Minibinder interactions with RegX3

The binder covers a largely helical surface of RegX3, a sensory transduction protein from Actinomycetes, where tryptophans and threonines lie near positively charged side chains. The 67-residue minibinder meets it with its second and third helices. All structures and binding changes here are computational predictions, not experimental observations.

Target sequence: MIKVLLVEDDVRLADALAGALEARGYVVDQVRTGQGALTAAPVDIVLLDLGLPDMDGVDLCRRLRERADGADTGIIMVTARGRQSERVRGLRSGADDYVVKPLAVDELCARMEAVLRRTRRRPEDPPLSVGPLSVDLATRTVTRGEAPVDLTRKEFDLLAALVREAGSVVSREHLLLRVWQTSWPGTLRTLEVHIGTLRSKLDVPGLIETVRGVGYRVAAVEADATTATSGGSGEPSVPVAPAQTARRP

Starting binder: SPAQARRLAELRQQVEAFQAQKDAGEPLDEDALVALHEQIDEFDAHADPELEDRISEVFSMFNNVVQ

Folding the sequences together gives this model.
């Protein structure tokens, strides 16, 4: 279970956010002050309101990061729009992300998941194998065979989202939420551009399929080819005219 | 690089201008927002790694505009 510390002095907002997060399977502890946050038990992620009554939220972020468990703790700063000028200071003090109120809960959760992926990717996430590609979430690297494929941050996240759901269609809306942390449809063109660039960089024909009107799928998953049971014995099946089985890398 | 930092500051200012329009209740030009998002995204693709946090901040600000 993912443990969340919600640092928010507005009781109604805190209760509403805690309820929404708990409905999504998070365990939420609430504190109303920066001092309360400094004495709280370790958690996986902190949602830190900058408008705290007892201390500067940027200073709190720095103090939390300096704790022994600080490197393993995700920190998202949450603030009112009138405090946006503190944003650079907050990110430089160790926050992993910065969000301005009011919050869409689904977008907040997507940002929380993105931060948690970065903090927990280390030894727990095995490389994902898709045809000739190896996607290492812990190091954020992609190789084809042993050759690195140079992806931007967004290109990597997009590929990872598809590979985790290999064989299944990932909707455009889910990809926007997971990669761009938005539900705004205006981002759909950006998604299309990234899919095109990703296809070009991976250079694996048929790896990423477009499912018209829905989204995208990594269709070149061959369970036999992705297992290490016998590295040199690739004996391809000769399919009888499969409709959408991609010839994987 | 100083050129990239300057370009990022310009993109940030454009996002702030849209936020001000939204705060004033003015309708936002959606085609211009799409174009701005694409510019931020293209900048991100080629930016020095030390700018990643600043770029993430600009994306978050943009998302608040379109929210």

At the start, binder residues L33, V34, F62 and V66 gather around target W184, while binder E38, D44 and E52 form salt bridges with target R189, K154 and R153, respectively. Each candidate mutates the reference, meaning the best binder so far.

In the D23→Q candidate, the predicted interaction with the target is preserved. Neither side chain at this helix 1 position makes lasting target contact, which may explain the tolerance. The binder shifts and its D41 gains a salt bridge to target K154, but the reference stands.

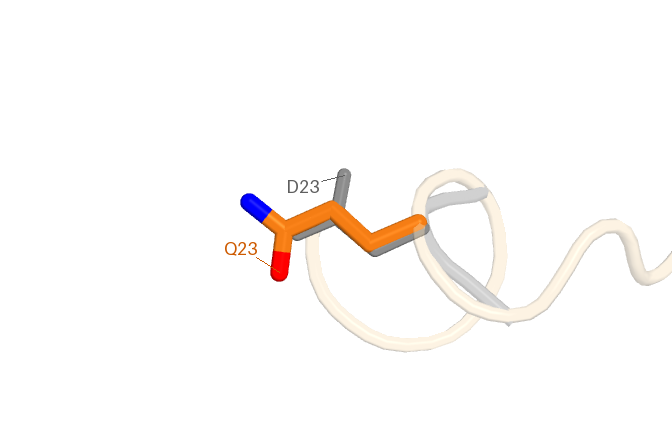
D23→Q, with the old binder overlaid on the new pose, the old side chain gray and the new orange; target residues, blue in other close-ups, are too distant to appear. Each close-up shows one of several predicted models, with close polar atoms joined by dashes; the text follows the consensus of the predictions, so the two can differ.

The candidate with L33→I and E38→D is predicted to underperform the reference by a wide margin. In helix 2 of the reference, L33 rests against target W184 and E38 pairs with target R189. The mutant cannot be placed reliably, so its contacts are unknown. Altered branching or a shorter acid could be responsible, and both mutations are dropped.

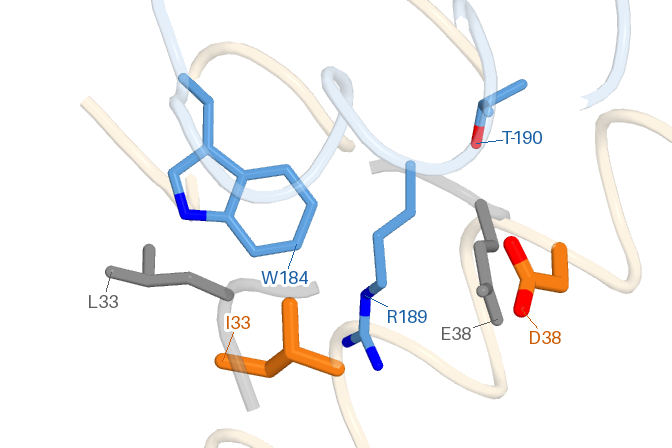
L33→I and E38→D, with target W184, R189 and T190.

D23→S with A45→G is expected to be neutral for binding. Binder position 23 still has no stable partner, and position 45 in helix 2 only grazes target T152, with or without its methyl group. Neither mutation is kept.

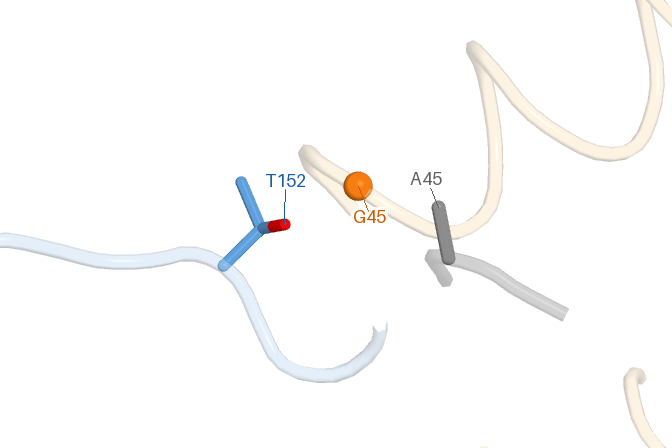
A45→G, with target T152.

In the H37→F candidate, the modelled interaction is strengthened. The helix 2 histidine lies against target W180, W184, T187 and T190, and phenylalanine keeps these contacts except for W184. As the pose shifts, binder D41 settles against target W180 and binder N63 gains a hydrogen bond to target T182. A nonpolar ring plausibly suits the tryptophan face and threonine methyl groups better than a polar one. This candidate becomes the reference.

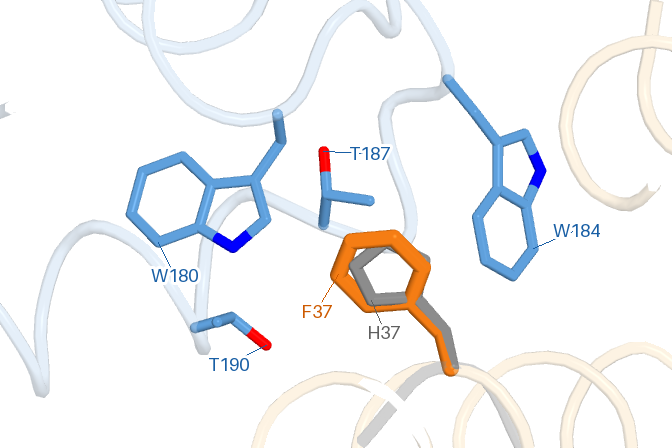
H37→F, with the old binder overlaid on the new pose, beside target W180, W184, T187 and T190.

The candidate with D53→S and I55→V outperforms the reference in predicted binding. In helix 3, S53 brushes target L91 where aspartate had no stable contact, and position 55 has no regular partner before or after. The binder moves, bringing its Q19 against target R81, its D23 into a salt bridge with that arginine, and its S56 into a backbone hydrogen bond with target R111. The gain may come from this repositioning, though neither mutation can be credited alone. Both are carried forward.

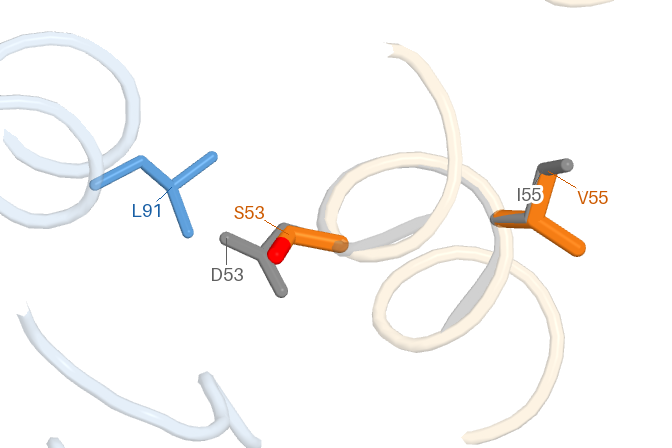
D53→S and I55→V, with the old binder overlaid on the new pose, beside target L91.

S60→F is predicted to be detrimental to binding. The helix 3 serine hydrogen-bonds to the backbone of target V100, whereas phenylalanine, lacking a hydroxyl, leans on target L91 and Y98. The binder shifts and loses its recently gained links to target R81 and R111. The added nonpolar contact apparently does not compensate, and S60 stays.

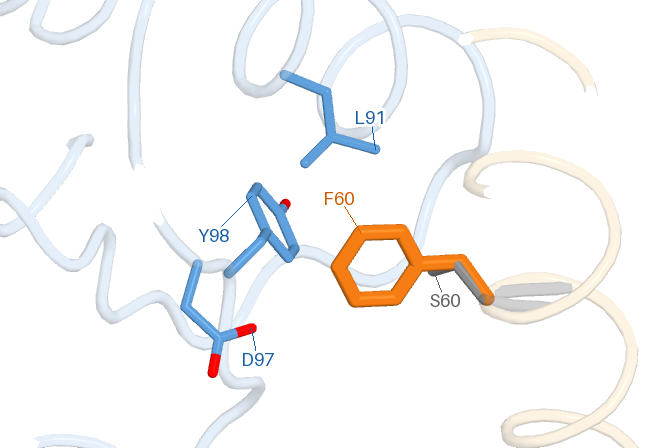
S60→F, with the old binder overlaid on the new pose, beside target L91, D97 and Y98.

In the F37→W candidate, the computed interaction is weakened. Tryptophan retains contact with target W180 and T187, reaches T182 and W184, and hydrogen-bonds to T190. These contacts do not explain the loss, although the larger ring may fit less comfortably. The reference keeps F37.

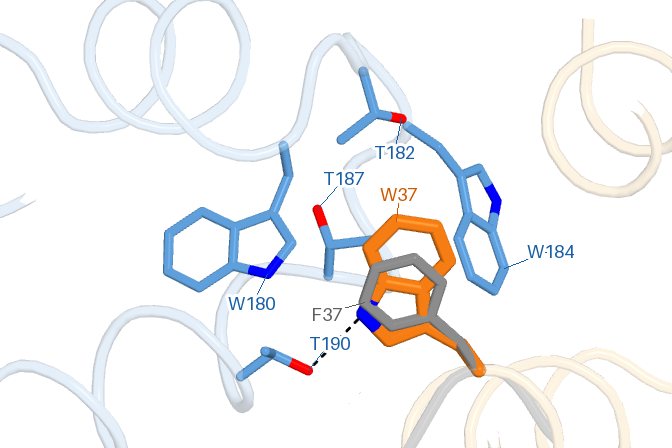
F37→W, with the old binder overlaid on the new pose, beside target W180, T182, W184, T187 and T190.

The E52→Y candidate's predicted binding parallels that of the reference. Tyrosine at this helix 3 position still lies against target R153 but cannot form glutamate's salt bridge. Binder Q19 and D23 also leave target R81, and binder S56 loses its backbone hydrogen bond to target R111. This suggests that those interactions are dispensable. E52 is retained.

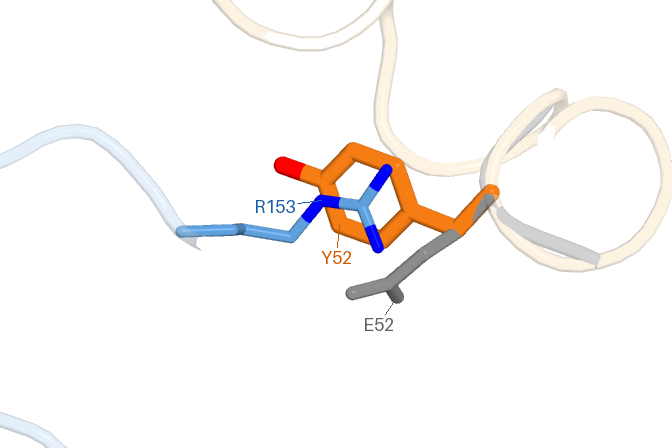
E52→Y, with the old binder overlaid on the new pose, beside target R153.

S56→D is expected to benefit binding. The helix 3 serine hydrogen-bonds to target D97 and R111, while aspartate forms salt bridges with target R118 and R153. In the shifted pose, binder F59 meets target K154, and binder S60 takes over hydrogen bonding to D97 and R111. Binder E52 loses its salt bridge, and binder Q19 and E57 leave target R81 and R87. A negative charge near the arginines plausibly outweighs these losses, and D56 joins the reference.

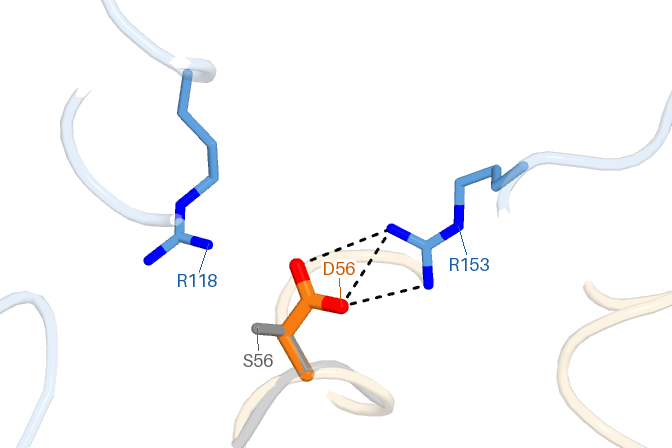
S56→D, with the old binder overlaid on the new pose, beside target R118 and R153.

In the F37→L candidate, the modelled interaction is preserved. Leucine keeps phenylalanine's contact with target T187 but not with W180 or T190, and binder F59 also parts from W180. Nonpolar character and moderate size may therefore matter more here than aromaticity. The reference is unchanged.

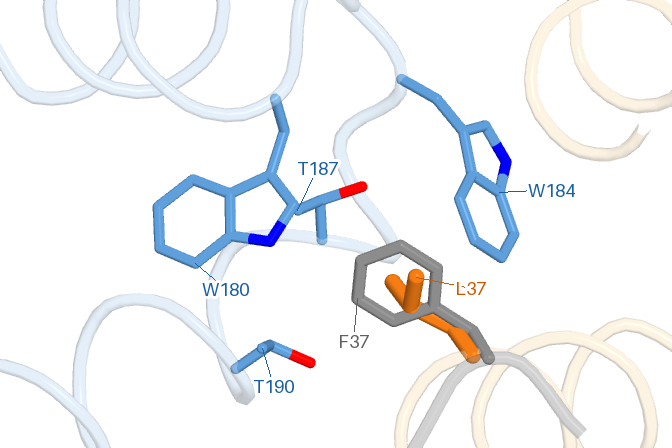
F37→L, with target W180, W184, T187 and T190.

The S1→G candidate is predicted to outperform the reference. Neither residue at the binder's N-terminus engages the target consistently. The pose shifts, with binder S60 losing its hydrogen bonds to target D97 and R111, and binder N64 losing its bond to the backbone of target Y98. The contacts leave the improvement unexplained, but G1 is carried forward.

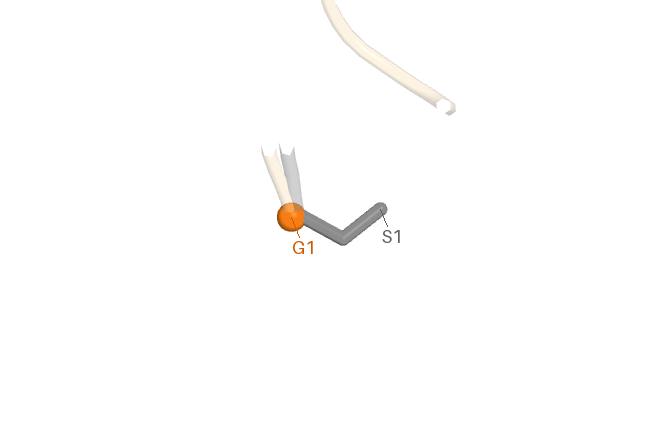
S1→G, with the old binder overlaid on the new pose and no target residue near enough to draw.

V55→F is expected to be severely detrimental to binding. Both side chains only skim target R153, but the binder moves and its D41 no longer rests against target H194. Since isoleucine and valine are both accommodated at position 55, the bulky ring may disturb the packing of the binder's own helices. V55 stays.

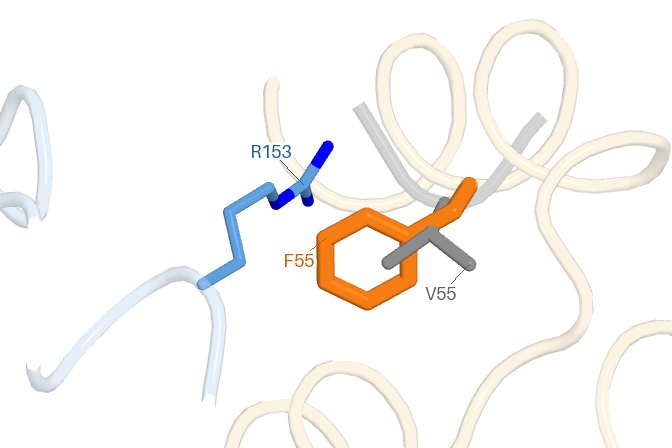
V55→F, with the old binder overlaid on the new pose, beside target R153.

In the candidate with E52→V and V66→F, the predicted interaction is greatly weakened. These positions, at opposite ends of helix 3, still contact target R153 and W184, respectively, and binder N63 moves against target T182. The contacts reveal no clear cause. Crowding near W184 or valine's weaker preference for helices could contribute, but the effects cannot be separated. Neither mutation is kept.

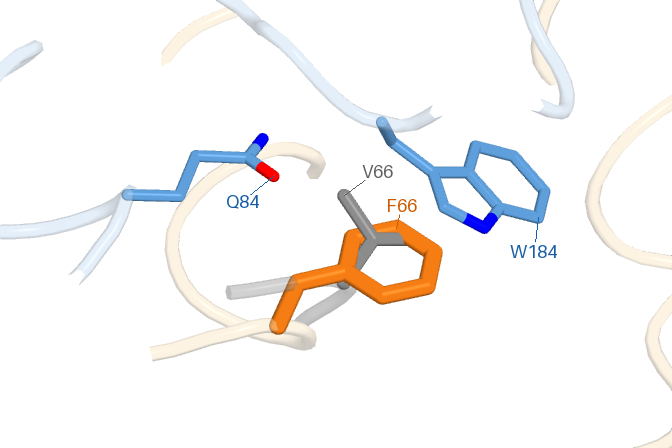
V66→F, with the old binder overlaid on the new pose, beside target Q84 and W184.

The F37→P candidate's computed binding falls far below that of the reference. Proline keeps contact with target T190 but loses W180 and T187. Binder E38 gains contacts with target T190 and V193, while binder D41 leaves T190 and pairs with target K154, which loses its links to binder D44 and F59. Proline lacks the backbone hydrogen a helix needs, so it probably distorts helix 2. F37 remains.

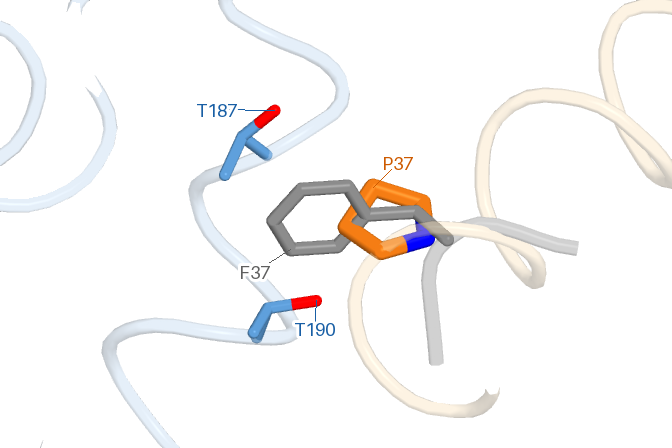
F37→P, with the old binder overlaid on the new pose, beside target T187 and T190.

E52→D is predicted to be neutral for binding. Aspartate keeps glutamate's contact with target R153 and restores the salt bridge, while binder S60 gains hydrogen bonds to target D97, R111 and the Y98 backbone. With binder D56 already paired to R153, another acid may add little. The mutation is not adopted.

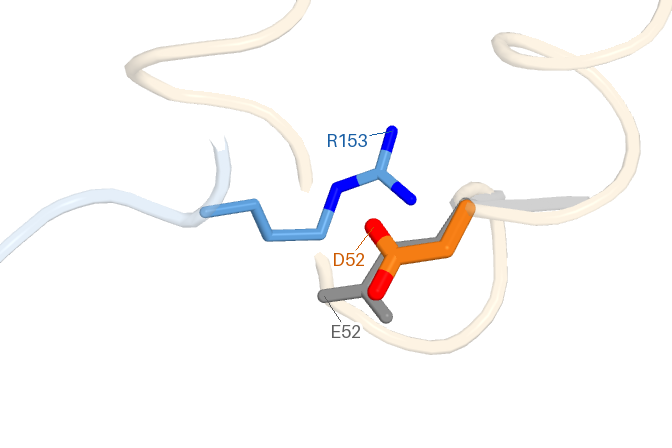
E52→D, with the old binder overlaid on the new pose, beside target R153.

The best design overall carries S1→G, H37→F, D53→S, I55→V and S56→D. It is predicted to bind far better than the starting binder, and its interface is modelled with confidence.

Final binder: GPAQARRLAELRQQVEAFQAQKDAGEPLDEDALVALFEQIDEFDAHADPELESRVDEVFSMFNNVVQ

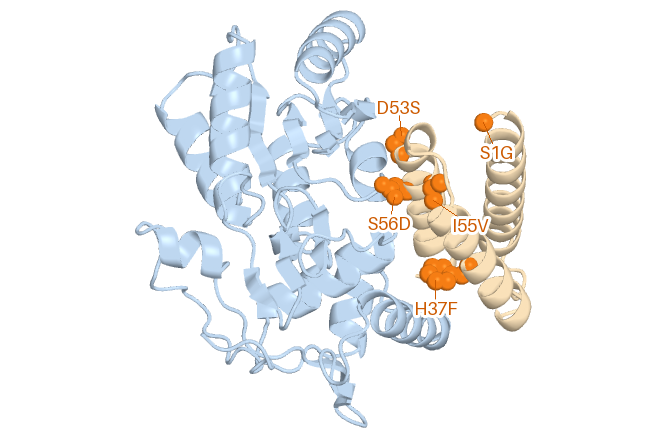
The whole final complex, with the target pale blue, the binder pale orange and side chains that differ from the start as orange spheres.

The predictions favor a binder that covers the target's tryptophans with nonpolar side chains and offers acids to the nearby basic patch. Binder L33, V34, F62 and V66 surround target W184, and binder F59 lies against target K154 and W180. Binder position 37 does best with phenylalanine or leucine. Among the polar contacts, binder D41 hydrogen-bonds to target W180 and H194, and binder N63 to the backbone of target W180 and Q181. Binder D44 pairs with target R153 and K154, and aspartate is favored over serine at binder position 56, facing R153, whereas position 52 need not be charged.

The predictions disfavor tryptophan and especially proline at binder position 37, phenylalanine at 55 or 60, and the combinations L33→I with E38→D and E52→V with V66→F.